Client: A lone tyrosine stands out at this site, on a strand close to an acidic loop. The target is an alpha-L-fucosidase C-terminal domain-containing protein from Pricia antarctica, possibly just one domain of it.

The target sequence is: MKFHFKQGESVRYTKKKDSPSIYAVSLERPKGTMVLDHIQPTEDSQIFMLGYDQPLSYQFTEKKGLVIDITEEVLNTVGESYAYAFKIKGYERN

My starting nanobody is: QVQLVESGGGLVQPGGSLRLSCAASGSISRINTMGWYRQAPGEQRESVASMDRKGTEDYADSVKGRFTISRDNAKNTVALQMNSLKPEDTAVYYCHAIVSRGYRGIVYWGQGTQVTVSS

Structure prediction before any mutation:
Amino acid sequence: MKFHFKQGESVRYTKKKDSPSIYAVSLERPKGTMVLDHIQPTEDSQIFMLGYDQPLSYQFTEKKGLVIDITEEVLNTVGESYAYAFKIKGYERN
Amino acid sequence: QVQLVESGGGLVQPGGSLRLSCAASGSISRINTMGWYRQAPGEQRESVASMDRKGTEDYADSVKGRFTISRDNAKNTVALQMNSLKPEDTAVYYCHAIVSRGYRGIVYWGQGTQVTVSS
């Protein structure tokens, strides 16, 4: 079983029921950061952008949400796309 | 403020074994995940193996059954036992760690250690 929900007009979340991971898909290319405001990390979270095999640094605050650091190297490796997907392994729904 | 130092690389013949070690030091709050990536010349850095705090292991398909990751949380070290080495395993191997403080996770990398598998 999967479920989906939205963050504004450009971000969609999807998750399988028994998975520890959630995916966030942005229709807009991130610039410097990606902000996800419907989830927060756990102390054991790992965050990836699909197309870039290395984990990304992040910070969550209640005011800003989950802010994921996205360097130019990451964006150049992923390239241009219709959508940009992030895997968050270990999270809690806000 | 966190340093990762790898050791154990070298030259070995196909079918041989090596053991890599990595020690974390510095201002360490909490280590979430430790593991190993590798990069061959002209290629992107790729995952090899990782272990979370609970001891859950994750391996790249290309190394399953040949490589074994281990972790010593008391010493903040991670090791990679590499058996049945193939020329395709030739790369610079990098230790990585995700260090967390509350809801912040920062990725750190070591300097890399060369592994060469050649006749």

How do they meet?

Consultant: The structures and outcomes here all come from computer prediction, with no laboratory measurement behind them. Numbering each chain sequentially, without an antibody scheme, that tyrosine is the target's Tyr58. The binder's CDR3 runs along the target from Pro55 to Phe60, while CDR1 meets the acidic Glu43 and Asp44. Framework residues cover the target's Asp53 to Pro55. Each mutant is compared with the parent, meaning the best design so far.

Client: What happens with tyrosine in place of the binder's Asn32, in CDR1?

Consultant: Computed binding goes down sharply. Asn32 hydrogen-bonds to the target's backbone at Glu43, Asp44 and Ser45, whereas the mutant has no reliably placed complex. A large ring probably cannot fit so close to that loop. The parent stays.

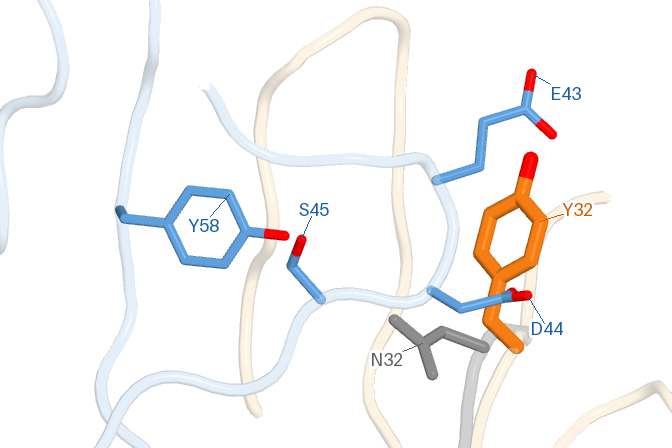
Tyrosine in place of Asn32 near Glu43, Asp44 and Ser45, with the old side chain gray, the new one orange and target residues blue. These views use one predicted model apiece and draw its polar contacts as dashes; the description keeps to bonds found in a majority of the models.

Client: And valine in place of Arg104, in CDR3?

Consultant: Predicted binding is essentially unchanged, so arginine stays. Both side chains rest against the target's Gln59, which suggests that this contact needs neither a positive charge nor a long reach.

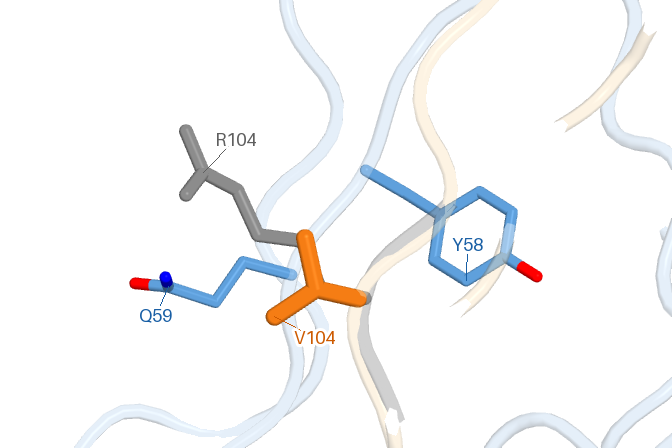
Valine in place of Arg104, with the target's Tyr58 and Gln59.

Client: What about tyrosine in place of Arg104?

Consultant: The predicted effect is strongly negative, and the mutation is dropped. Where arginine lies against Gln59, tyrosine leaves no dependable arrangement to inspect. Since valine is tolerated, the rigid, bulky ring is a likelier problem than the lost charge.

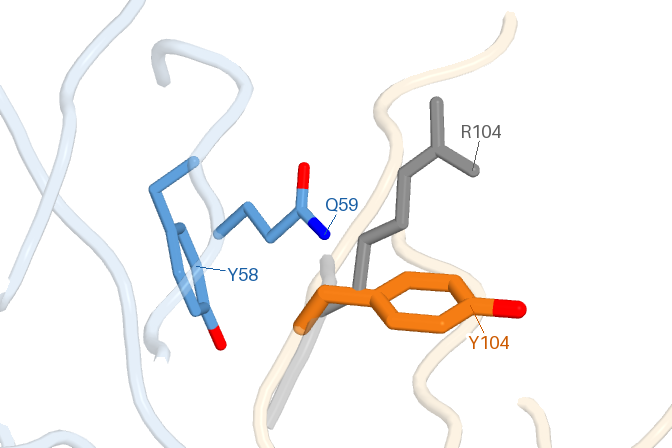
Tyrosine in place of Arg104, with the target's Tyr58 and Gln59.

Client: How does alanine in place of Gly105 fare, also in CDR3?

Consultant: It is predicted to diminish binding. The backbone hydrogen bond to the target's Tyr58 survives, and the added methyl group touches that residue, but the binder's Tyr37 no longer nestles against the target's Asp53. Even a methyl may shift how the binder sits. Glycine stays.

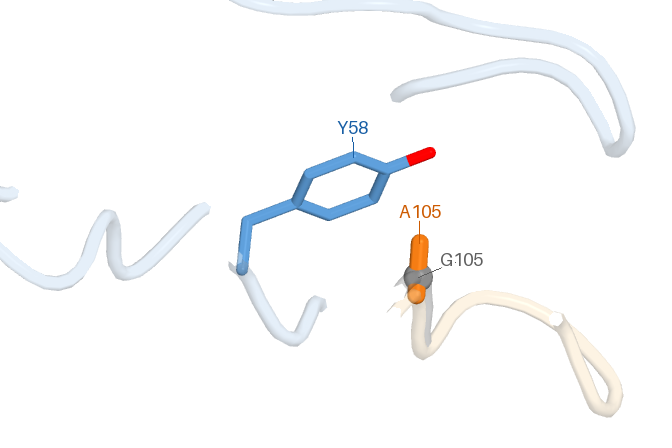
Alanine in place of Gly105, beside the target's Tyr58.

Client: Suppose I put serine in place of Val107, further along CDR3.

Consultant: Computed binding falls steeply, so valine remains. It lies against the target's Pro55 and Leu56, and its backbone hydrogen-bonds to Ser57. With serine, the prediction cannot settle on a complex. A small polar group is probably a poor cover for that nonpolar patch.

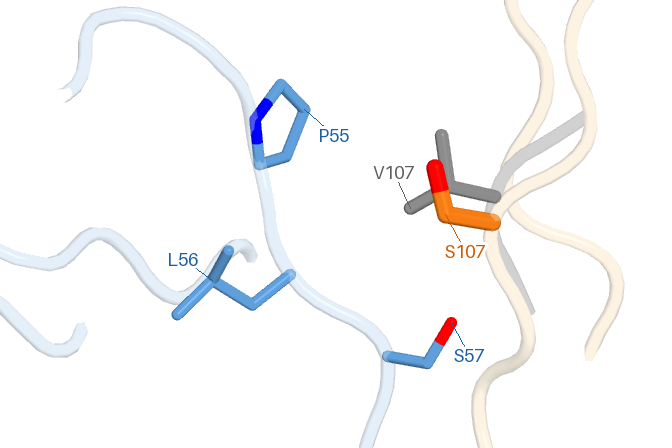
Serine in place of Val107, with the target's Pro55, Leu56 and Ser57.

Client: What does leucine in place of Gly102 do in that loop?

Consultant: The predicted effect is negative, and the parent is kept. Glycine only grazes the target's Glu43, and leucine finds no lasting partner. The contacts explain little here, though leucine may suit the loop's shape less well.

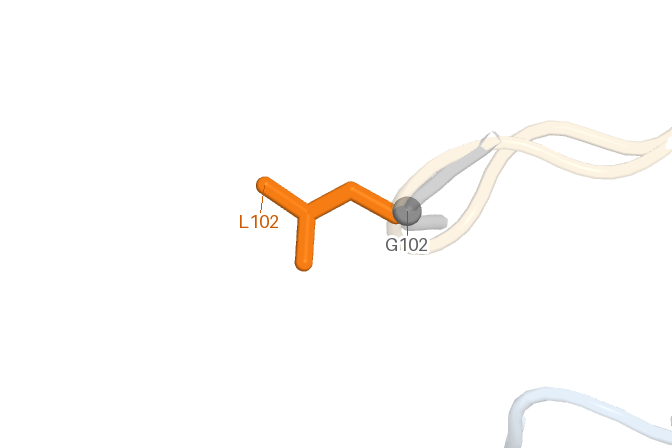
Leucine in place of Gly102, with no target residue near enough to be drawn.

Client: And phenylalanine in place of Tyr103, in CDR3?

Consultant: The predicted effect is neutral, so it is not adopted. Either ring sits against the target's Pro41 and Phe60, and the backbone hydrogen bond to Phe60 persists. Tyrosine's hydroxyl appears to add little.

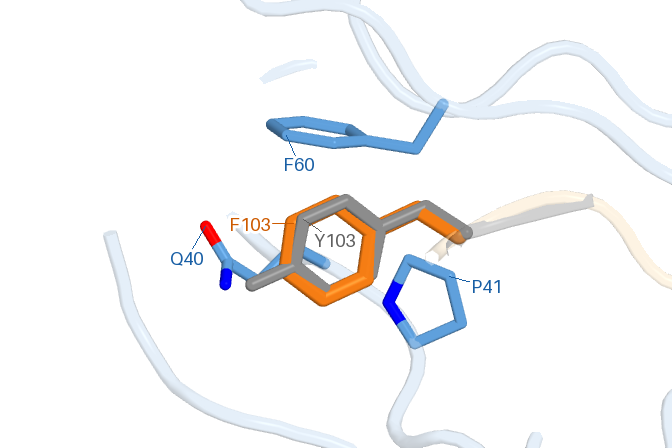
Phenylalanine in place of Tyr103, with the target's Gln40, Pro41 and Phe60.

Client: What if I combine lysine in place of Arg30, glycine in place of Ser100, glutamate in place of Arg104 and threonine in place of Val107?

Consultant: Together they are predicted to diminish binding greatly, and none is kept. In the parent, Arg30 in CDR1 forms salt bridges with the target's Glu43 and Asp44, and Ser100 in CDR3 hydrogen-bonds to the Glu43 backbone. Arg104 meets Gln59, and Val107 covers Pro55 and Leu56. The mutant has no trustworthy placement. Making position 107 more polar echoes the serine mutant, but no single mutation can be blamed.

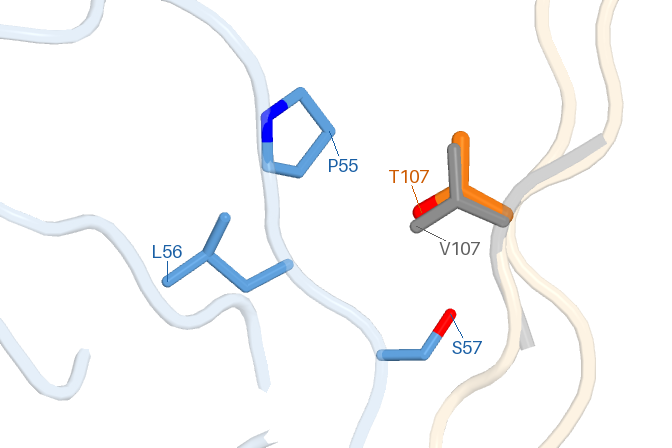
Threonine in place of Val107, laid onto the parent's pose beside the target's Pro55, Leu56 and Ser57.

Client: How about lysine in place of Tyr103?

Consultant: Computed binding goes up, and this mutant becomes the parent. Lysine retains the contacts with the target's Pro41 and Phe60, including the backbone bond, and adds a hydrogen bond to Gln40. Its carbon chain apparently stands in for the ring while its amino group reaches a partner that neither aromatic residue engages.

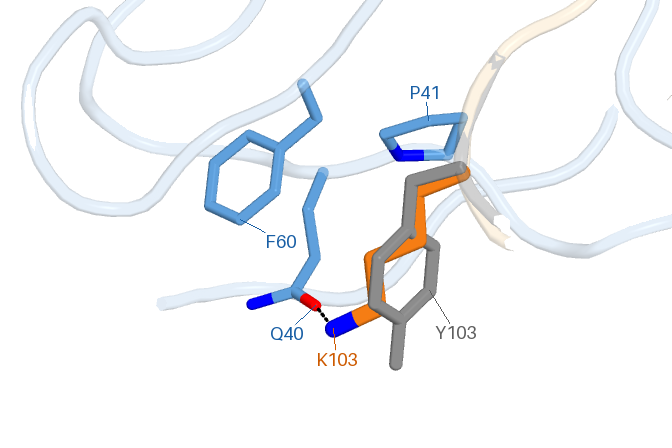
Lysine in place of Tyr103, with the target's Gln40, Pro41 and Phe60.

Client: Now take isoleucine in place of Thr33, threonine in place of Asp52, threonine in place of Ile98 and asparagine in place of Gly102.

Consultant: The set is predicted to boost binding, and all of it carries into the new parent. In CDR1, Ile33 settles against the target's Gln46, which threonine only skims in the Lys103 parent. In CDR2, Thr52 meets the target's Asp44, where aspartate has no stable contact, and removing a negative charge there may ease repulsion.

In CDR3, Thr98 gives up isoleucine's contacts with Gln46 and Pro55 and just brushes Tyr58, while position 102 trades a faint touch on Glu43 for one on Phe60. The binder's Asn32 also loses its hydrogen bonds to the Asp44 and Ser45 backbone, and Ser100 its bond to Glu43. The credit belongs to the group as a whole.

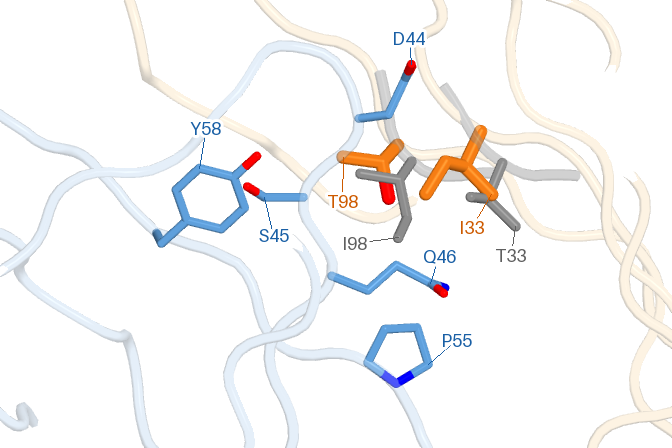
Isoleucine in place of Thr33 and threonine in place of Ile98, with the target's Asp44, Gln46, Pro55 and Tyr58.

Client: What comes of phenylalanine in place of Lys54, in CDR2?

Consultant: Computed binding drops a long way, so lysine stays. It is only loosely in touch with the target's Glu43 and Asp44. Phenylalanine presses against Asp44, and the binder's Arg53 gains a salt bridge to that residue. Despite those additions, replacing a positive charge with an oily ring probably suits the acidic loop badly.

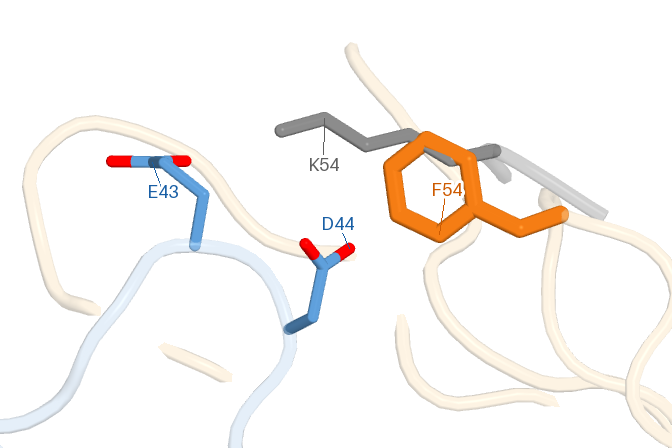
Phenylalanine in place of Lys54, with the target's Glu43 and Asp44.

Client: And histidine in place of Thr52?

Consultant: The predicted effect is negative, and threonine is retained. Both touch the target's Asp44, and in the mutant the binder's Arg53 and Lys54 gain salt bridges to it. These contacts do not account for the decline, although the larger ring may fit awkwardly.

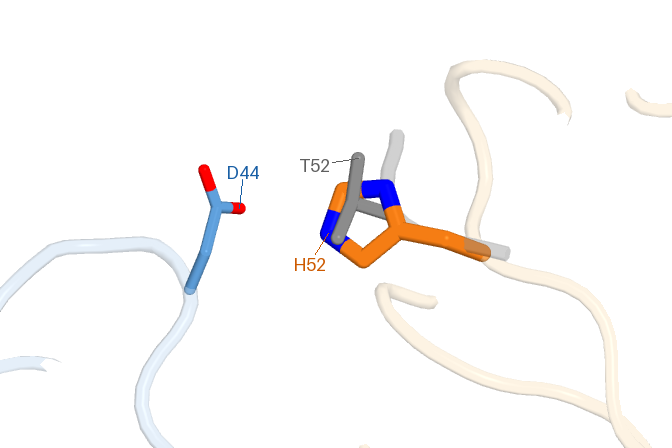
Histidine in place of Thr52, beside the target's Asp44.

Client: Consider lysine in place of Ile33, tyrosine in place of Ser100, serine in place of Gly105 and phenylalanine in place of Val107.

Consultant: Computed binding goes down heavily, and the set is discarded. In the parent, Ile33 meets the target's Gln46, Ser100 grazes Glu43, Gly105 bonds to the Tyr58 backbone, and Val107 covers Pro55 and Leu56. No convincing complex emerges for the mutant. Every mutation adds bulk, so crowding is plausible, but their effects cannot be separated.

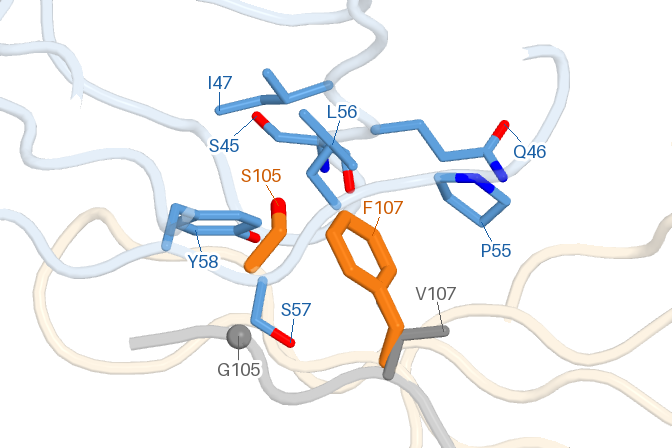
Phenylalanine in place of Val107 and serine in place of Gly105, laid onto the parent's pose near the target's Pro55, Leu56, Ser57 and Tyr58.

Client: What about serine in place of Asn32?

Consultant: The predicted effect is positive, making this the parent. Asparagine hydrogen-bonds to the target's Glu43 backbone and rests on Asp44, while serine only brushes them. Lost contacts hardly explain a gain, but taken with the tyrosine mutant, this suggests that a small side chain lets CDR1 sit more comfortably against the loop.

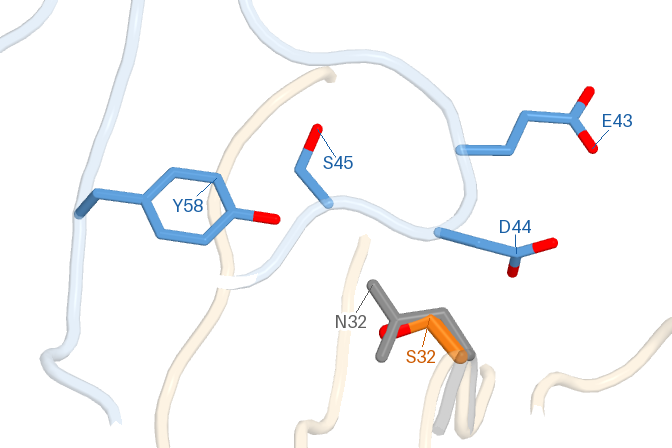
Serine in place of Asn32, with the target's Glu43, Asp44 and Ser45.

Client: How does arginine in place of Ser100 compare?

Consultant: Computed binding holds about level, so serine stays. Serine scarcely reaches the target's Glu43. Arginine lies against it and hydrogen-bonds to Tyr58 and to the backbone of Thr42 and Glu43. However, the binder's Arg30 loses its bond to the Glu43 backbone and its salt bridge to Asp44, so the gains and losses may cancel.

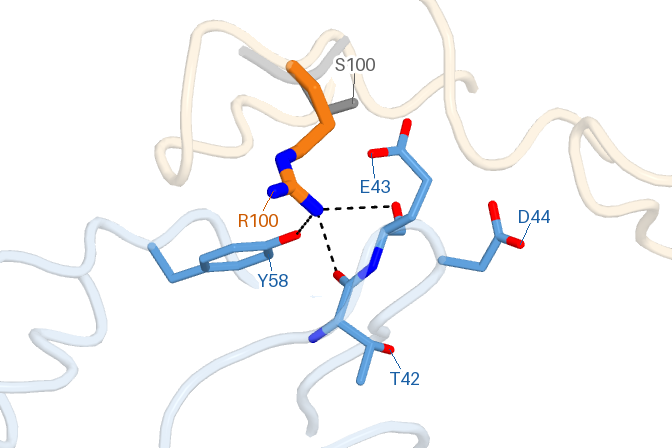
Arginine in place of Ser100, with the target's Thr42, Glu43, Asp44 and Tyr58.

Client: And arginine in place of Lys54?

Consultant: Predicted binding hardly moves, and the parent stands. Lysine lightly touches the target's Glu43 and Asp44, and arginine only Asp44. Set beside the phenylalanine mutant, this suggests that a flexible, positive side chain matters more here than close contact.

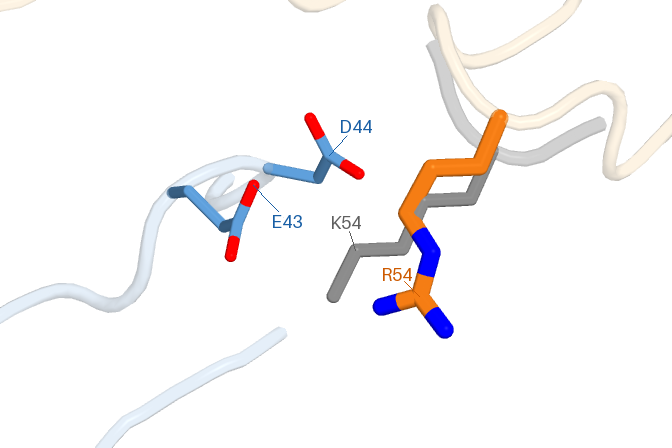
Arginine in place of Lys54, with the target's Glu43 and Asp44.

Client: Which design comes out best overall?

Consultant: The one carrying Ser32, Ile33, Thr52, Thr98, Asn102 and Lys103. Its predicted binding is far better than the starting nanobody's, and its interface is modelled with confidence.

Its sequence is: QVQLVESGGGLVQPGGSLRLSCAASGSISRISIMGWYRQAPGEQRESVASMTRKGTEDYADSVKGRFTISRDNAKNTVALQMNSLKPEDTAVYYCHATVSRNKRGIVYWGQGTQVTVSS

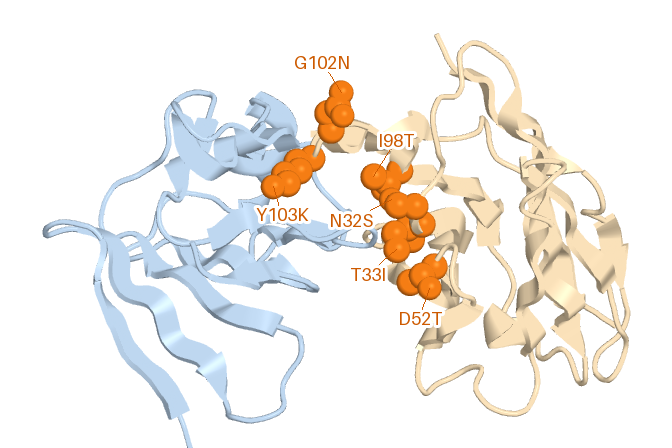
The whole final complex, with the target pale blue, the binder pale orange and side chains that differ from the start as orange spheres.

Client: So what does this target want from a binder?

Consultant: The predictions favor a CDR3 that lies closely along the target's Pro55 to Phe60. That means compact, nonpolar Val107 over Pro55 and Leu56, glycine at 105 bonding to the Tyr58 backbone, and Lys103 lying on Phe60 while reaching Gln40. Position 104 accepts arginine or valine against Gln59.

Around the target's Glu43 and Asp44, they favor positive and small side chains: Arg30 for salt bridges, lysine or arginine at 54, serine at 32 and threonine at 52. Ile33 lies against Asp44 and Gln46, though its benefit is seen only within a group. The binder's Tyr37, Arg45 and Trp109 cover the target's Asp53 to Pro55, and the binder's Asp58 pairs with the target's Lys89, but none of these is tested by mutation.

The predictions argue against tyrosine at 32 or 104, phenylalanine at 54, histidine at 52, leucine at 102, alanine at 105 and serine at 107. Extra contacts alone are a poor guide, since several mutants gain them with no rise in computed binding.